# Editing a nanobody against DNA polymerase III subunit chi

The target, DNA polymerase III subunit chi from Alphaproteobacteria: MNKFLSKPEINLYFIKSKFNFLVSKLCSDLMKKKKKLLINLKNNDEMNDLDKFLWTTPKDSFLPHRILEEKIDNLDHILLFNGNYLNYSYPKFFKILLVSPSVTIRKFKFFEKFLVFSYQSGSDSILKKKELENIGYNVKSFQEYDQMKWKVF

The starting binder, a 125-residue nanobody (VHH): DVQLVESGGGLVQPGGSLRLSCAASGRTSGILATGWFRQAPGKAREFVVAITSDGFILDAVSLEGRFTISRDNAKNTVYLQINSLRPEDTAVYYCASRDDNALGDLIYPELYDYWGQGTLVTVSS

The two are predicted to dock like this:
Amino acid sequence: MNKFLSKPEINLYFIKSKFNFLVSKLCSDLMKKKKKLLINLKNNDEMNDLDKFLWTTPKDSFLPHRILEEKIDNLDHILLFNGNYLNYSYPKFFKILLVSPSVTIRKFKFFEKFLVFSYQSGSDSILKKKELENIGYNVKSFQEYDQMKWKVF
Amino acid sequence: DVQLVESGGGLVQPGGSLRLSCAASGRTSGILATGWFRQAPGKAREFVVAITSDGFILDAVSLEGRFTISRDNAKNTVYLQINSLRPEDTAVYYCASRDDNALGDLIYPELYDYWGQGTLVTVSS
């Protein structure tokens, strides 16, 4: 019954606000929807900083999350890891990958949806909506242009 | 249940400005995002701009910053300021609300739960 495999969806977020703040907002939204999220960070320092931030965020501050380990619980909603996501085996029930601005992504495999963050402006980014669409991806681009103000293109 | 009423539409000259209002009543505490959409004759409903309850604003880049959304919480009213009006801005303008503030979902009309009746904006030469 899976004869209509679609290309992954790619959301490009060109940000000016701090990544950890924006991710905490997104995690809150996904928890409300019972969606699972895997977050790819550059290294242990960035991962520990986000982990600490998610535990200490004030409003709706309970965001259950873990750093990815060998044993994964079906109750996990948000998992953090570092390294190249192509080098790991992931649980199939995690369908969304969020990519930190410090991680360079060139391939989009294994997940249904990618949330790719960048501090570059959309005009200067190496990840261009038009180029990805030419390959056949379903792409949306969001540019933060002022504090909490965004454009979709 | 939420009721939305648009007002402020009318006939305006090219280059002019107009402010539309979207007054909300009923269970307004459940509104987490308010969006403006427009529909020109013979065209699909198009996303214009949205504001979330926590203050995030999403604009359509094709509108070149001519459309500004704002909110007055005391009046339960969301405003759309339209500047530098052009003939192609002629459309029925709708406000809509939803109980979800996810940024990536604000552009899809089918994800909004409540809709106003619309207000007509005509830009004539």

The site has two parts. The target's strands present Phe142, Trp150 and Val152, along with Tyr145 and Lys140, while a helical stretch offers Phe21 and Leu22 followed by the charged Lys25, Asp29, Lys32 and Lys33.

The nanobody's Ile57, Asp59 and Val61 pair backbone to backbone with target Met148, Trp150 and Val152, much as neighbouring strands do in a sheet. Its Asp54 forms a salt bridge with target Lys25, and its CDR3 reaches both parts of the site, with Asp100 and Asp105 bridging to target Lys33.

Numbering is sequential along each chain and follows no antibody scheme. All structures here are predictions, and every change in binding is computed from them rather than measured.

## 1. G104K

G104K, in CDR3, is predicted to be strongly deleterious. The binder's Gly104 only grazes target Tyr13, Lys140 and Phe142, and with lysine there the complex cannot be modelled with confidence. A long, positive side chain probably finds too little room, and the nearby target Lys140 may repel it. The starting design stays.

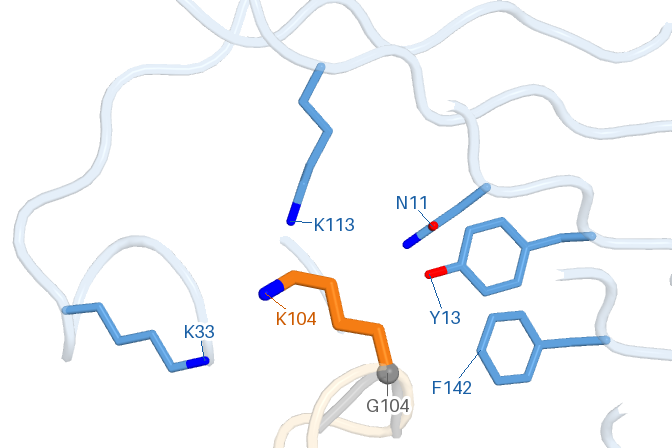
G104K, with the old residue in gray, the new side chain in orange, and target Asn11, Tyr13, Lys33, Lys113 and Phe142 in blue. Only one of the repeated predictions is pictured each time, with dashes for its possible hydrogen bonds; some don't hold up in repeat predictions, and the text doesn't count them.

## 2. I57K

I57K, in CDR2, leaves predicted binding essentially unchanged. Like the isoleucine, the lysine makes backbone hydrogen bonds to target Met148 and Trp150 and lies against target Lys149. Main-chain pairing can survive a change of side chain, and lysine's aliphatic stem can plausibly supply the packing. The edit is not kept.

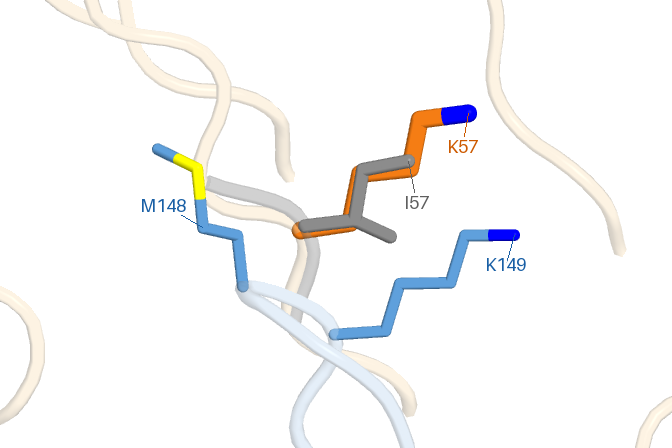
I57K beside target Met148 and Lys149.

## 3. L58F

With L58F, also in CDR2, the candidate ranks worse than the starting design. The binder's Leu58 nestles against target Phe142, Trp150, Lys151 and Val152, whereas the phenylalanine variant has no reliable placement. Both side chains are hydrophobic, so shape is the likely problem: a rigid ring may not fit where a branched leucine does.

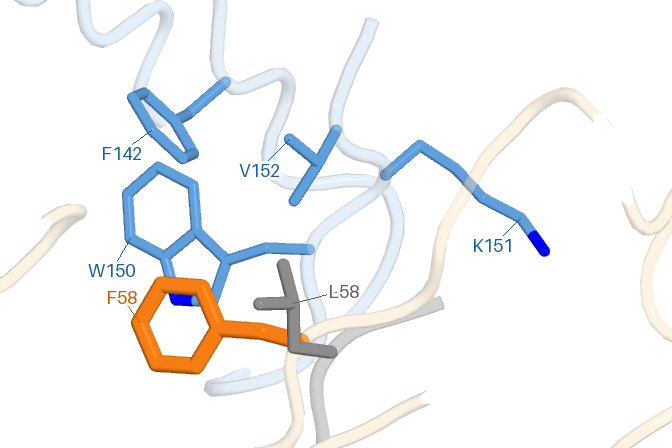
L58F among target Phe142, Trp150, Lys151 and Val152.

## 4. L58Y

L58Y sharply reduces predicted binding. Leucine's fit against the target patch around Phe142 and Trp150 gives way to an uncertain arrangement of the two chains. Tyrosine brings the bulk of phenylalanine plus a hydroxyl, and burying that polar group without a partner could account for the larger loss.

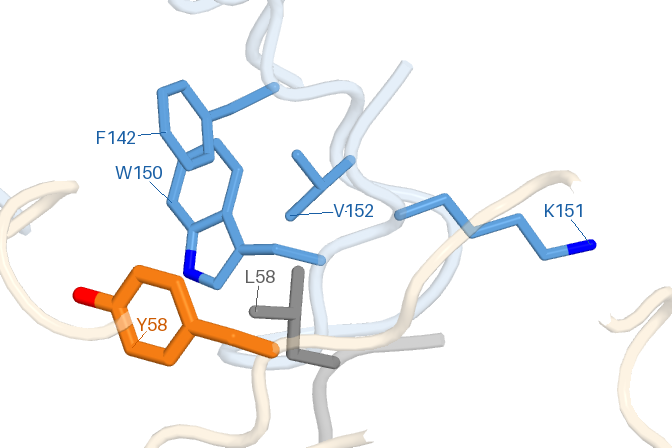
L58Y with target Phe142, Trp150, Lys151 and Val152.

## 5. A102P

The candidate carrying A102P, in CDR3, ranks far worse. The binder's Ala102 merely brushes target Asp29 and Lys33, so there is little direct contact to lose, yet no dependable complex emerges with proline. Its ring restricts the backbone and removes an amide hydrogen, which may distort the loop that presents the binder's Asp100 and Asp105.

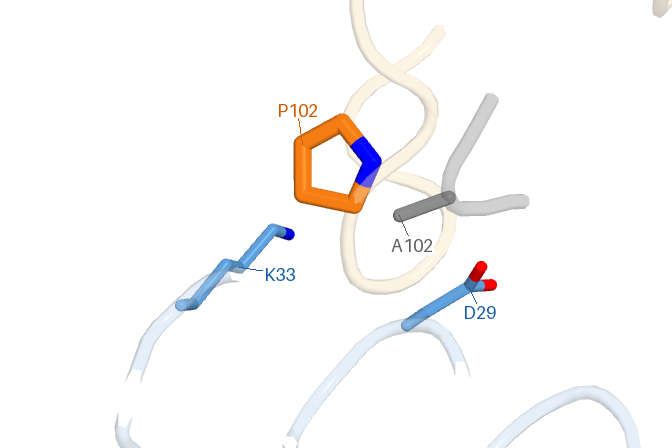
A102P laid onto the earlier design's pose, near target Asp29 and Lys33.

## 6. D59P

D59P, in CDR2, is predicted to be highly deleterious. The binder's Asp59 hydrogen-bonds to target Tyr145 and pairs through its backbone with target Trp150 and Val152. The variant cannot be placed confidently, but chemistry suggests a cause: proline has neither a polar side chain nor the backbone NH that this strand pairing probably needs.

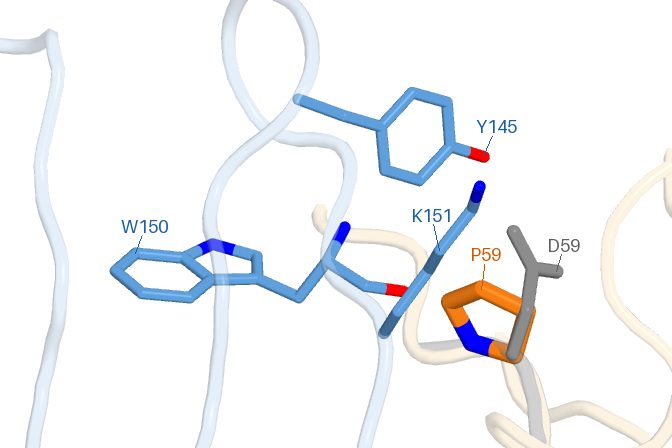
D59P superimposed on the earlier design's pose, with target Tyr145, Trp150 and Lys151.

## 7. Y108S

With Y108S, in CDR3, predicted binding is greatly reduced. In the starting design Tyr108 hydrogen-bonds to target Lys140; with serine, the binding geometry is unresolved. Serine retains a hydroxyl but is probably too short to put it in the same place, and the missing ring may also have supported the loop.

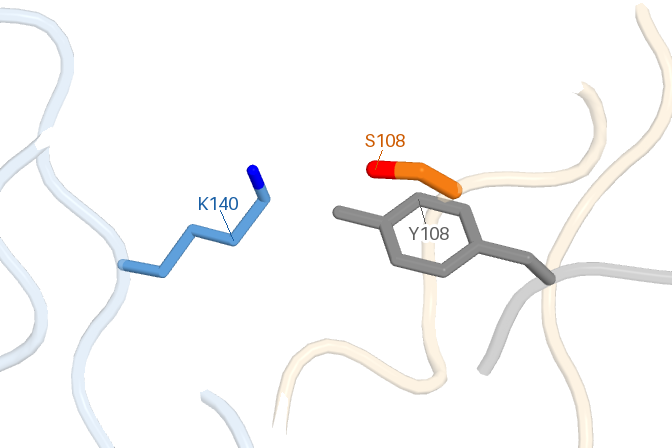
Y108S next to target Lys140.

## 8. L58S

L58S, back in CDR2, ranks far worse than the starting design. Leucine's contacts with target Phe142, Trp150, Lys151 and Val152 have no trustworthy counterpart in this model, and a small polar residue would presumably leave that surface poorly covered. With both aromatic replacements also ranking worse, the position appears to need a hydrophobic side chain of about leucine's size.

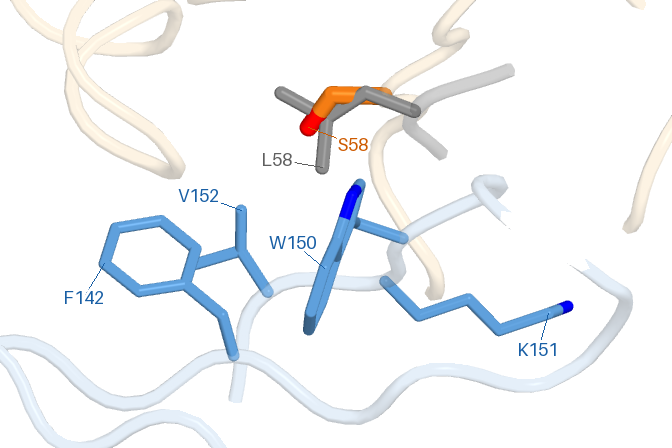
L58S facing target Phe142, Trp150, Lys151 and Val152.

## 9. G104S

G104S, in CDR3, improves predicted binding. Where glycine only skimmed target Tyr13, Lys140 and Phe142, serine rests against Phe142. Elsewhere, the binder's Phe56 gains contact with target Phe21, and its Ala102 with target Asp29.

A small side chain seems to fill a gap that could not take lysine, and replacing glycine may also steady the loop. G104S is carried forward, making this candidate the best design so far.

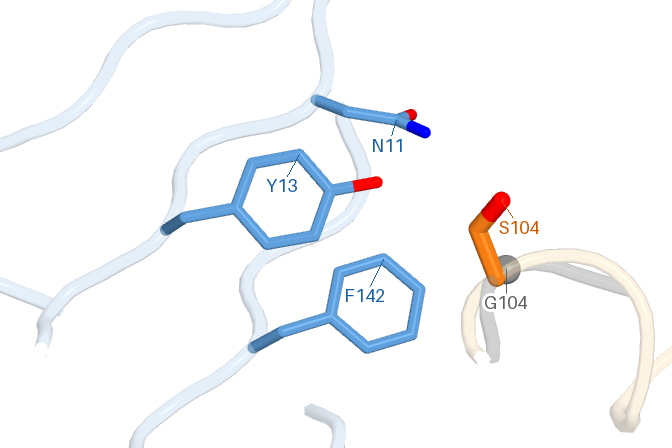
G104S with target Asn11, Tyr13 and Phe142.

## 10. N101P

Adding N101P, in CDR3, is predicted to be deleterious. In the best design so far, Asn101 makes a backbone hydrogen bond to target Lys25. Proline loses that bond and has only glancing contact with target Asp29, while the binder's Phe56 comes away from target Phe21. The constrained backbone may turn this part of the loop out of position.

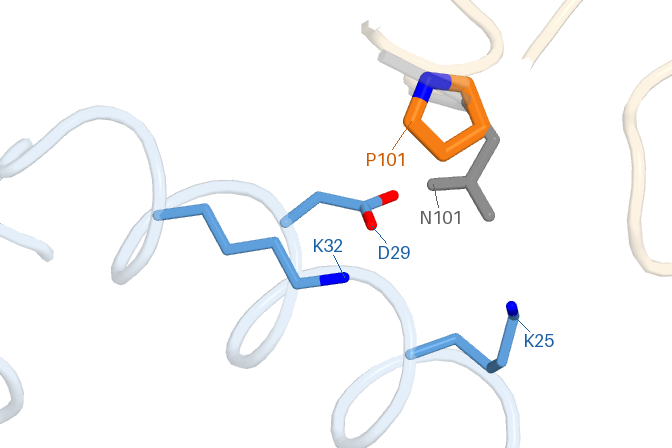
N101P near target Lys25, Asp29 and Lys32.

## 11. L111Y

L111Y, later in CDR3, ranks worse than the best design so far. Neither leucine nor tyrosine holds a steady contact with the target here. The binder's Tyr108 gains packing against target Lys140, but its Phe56 and Ala102 lose theirs with target Phe21 and Asp29. Direct contacts do not explain the result, though an effect on loop shape is possible.

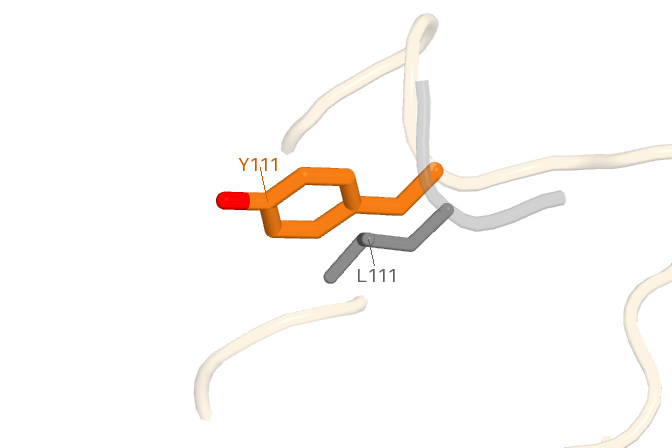
L111Y, with no target residue close enough to be drawn.

## 12. I107R

I107R, in CDR3, brings a large reduction in predicted binding. In the best design so far, Ile107 lies against target Lys140 and Val152, and the arginine variant yields no convincing docked arrangement. Exchanging a compact hydrophobic group for a long cation probably spoils the fit against the valine and brings positive charge toward the lysine.

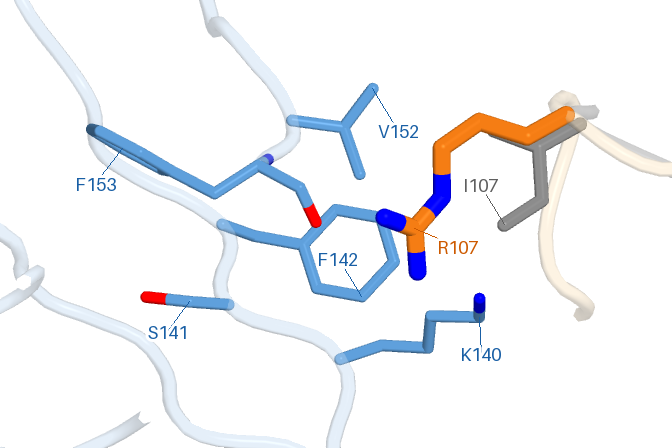
I107R laid onto the earlier design's pose, with target Lys140, Ser141, Phe142, Val152 and Phe153.

## 13. N101K

With N101K, the candidate ranks worse. The backbone hydrogen bond to target Lys25 disappears, and the new lysine leans on target Asp29 while coming close to the like charge of target Lys32. Repulsion there may offset any attraction to the aspartate.

The binder's Tyr108 gains a hydrogen bond and packing with target Lys140, but its Phe56 and Ala102 lose their packing with target Phe21 and Asp29. Asparagine stays.

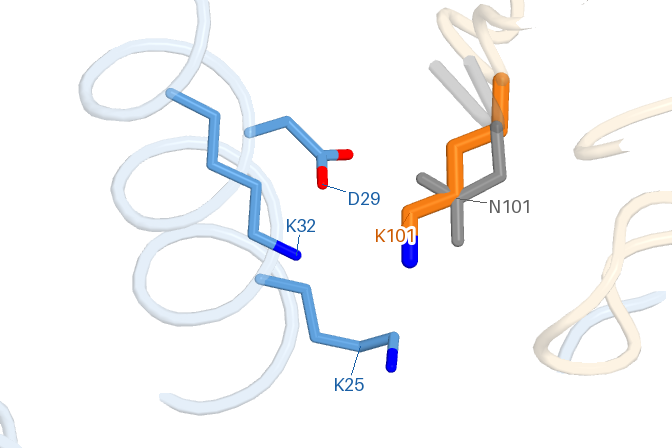
N101K alongside target Lys25, Asp29 and Lys32.

## 14. I107W

I107W is predicted to be deleterious. Tryptophan keeps isoleucine's contact with target Lys140 but trades Val152 for Phe142. New hydrogen bonds link binder Asn101 to target Lys32 and the backbone of binder Leu103 to target Asp29.

Meanwhile, the binder's Phe56 and Leu103 both lose their packing against target Trp150, and its Leu58 loses contact with target Lys151. The large ring seems to shift the interface, at a cost in packing that the added hydrogen bonds do not repay.

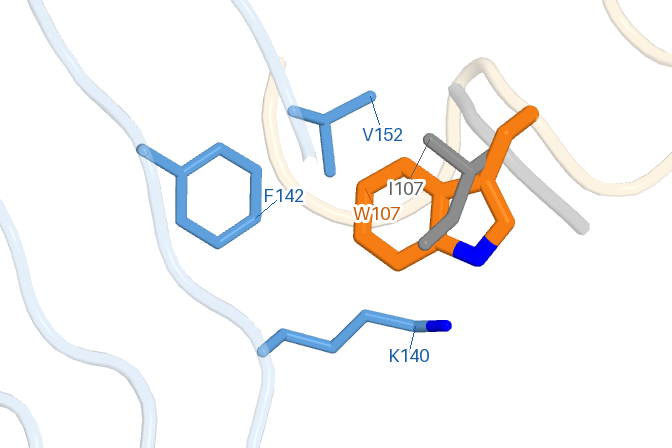
I107W with target Lys140, Phe142 and Val152.

## 15. N101Q

N101Q is predicted to be neutral. Glutamine gives up the backbone hydrogen bond to target Lys25 and only lightly meets Lys25 and Asp29. The binder's Phe56 and Ala102 also lose their packing with target Phe21 and Asp29.

Since the ranking holds despite these losses, they are unlikely by themselves to explain N101P or N101K. Backbone restriction and positive charge, respectively, are the more plausible causes. The edit is not carried forward.

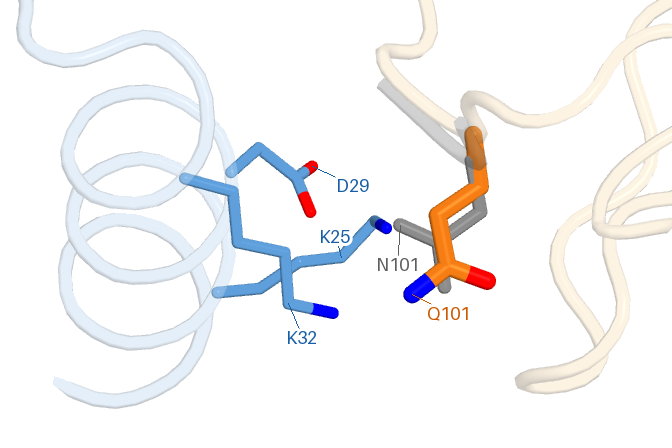
N101Q beside target Lys25, Asp29 and Lys32.

## 16. F56W

With F56W, in CDR2, predicted binding is about unchanged. Tryptophan covers the same target residues as phenylalanine, namely Phe21, Leu22, Lys25, Met148 and Trp150, and the binder's Tyr108 picks up packing with target Lys140. This spot between helix and strand apparently has room for a larger aromatic without rewarding it, so phenylalanine remains.

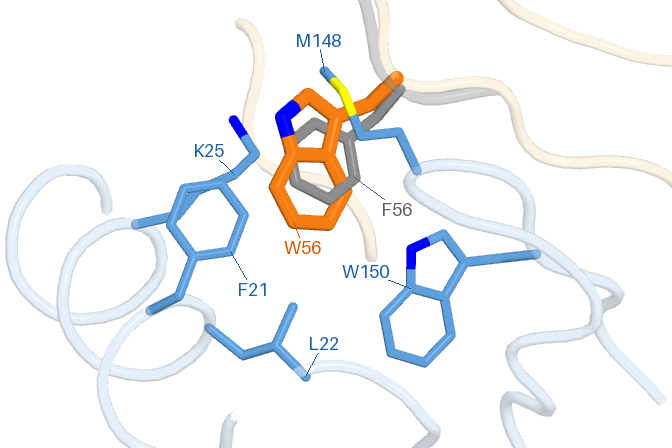
F56W among target Phe21, Leu22, Lys25, Met148 and Trp150.

## 17. A102T

A102T, in CDR3, is predicted to be beneficial. Alanine sat against target Asp29, whereas threonine only grazes Asp29 and Lys33. The binder's Asp100 gains packing with target Lys33, and its Phe56 loses contact with target Phe21.

These contacts do not readily explain the gain. A β-branched residue may favor a useful loop conformation while keeping the backbone NH that proline lacks. The edit is kept alongside G104S.

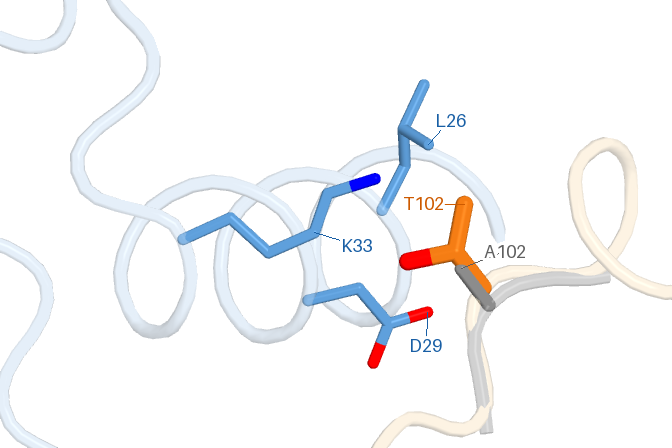
A102T near target Leu26, Asp29 and Lys33.

## The final design

The best design overall carries G104S+A102T: DVQLVESGGGLVQPGGSLRLSCAASGRTSGILATGWFRQAPGKAREFVVAITSDGFILDAVSLEGRFTISRDNAKNTVYLQINSLRPEDTAVYYCASRDDNTLSDLIYPELYDYWGQGTLVTVSS

It ranks far better than the starting design, and its interface is predicted with moderate confidence.

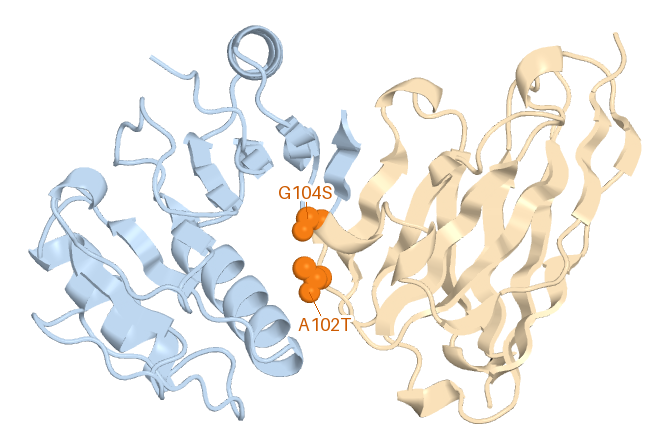
The whole final complex, with the target in pale blue, the binder in pale orange and the side chains changed by G104S+A102T as orange spheres.

## What this target wants from a binder

The predictions favor a binder that pairs its backbone with target Met148, Trp150 and Val152, here through positions 57, 59 and 61. Binder position 57 accepts isoleucine or lysine, while Asp59 also bonds to target Tyr145. Hydrophobic side chains cover the adjoining surface: the binder's Phe47 and Val61 meet target Val152, and its Leu103 meets target Trp150, though these go untested. Leucine at 58 and isoleucine at 107 outrank every replacement tried, and position 56 takes phenylalanine or tryptophan.

Along the helix, the binder's Asp54 and Asp105 retain salt bridges to target Lys25 and Lys33, which suggests that acidic residues suit this face. In CDR3, the predictions favor serine at 104, threonine at 102 and a neutral amide at 101. Tyrosine is preferred to serine at 108, although its hydrogen bond to target Lys140 does not persist in the final model.

The edits to avoid, on these predictions, are proline at binder positions 59, 101 and 102; positive charge at 101, 104 and 107, all near target lysines; serine at 58; and bulky aromatics at 58, 107 and 111.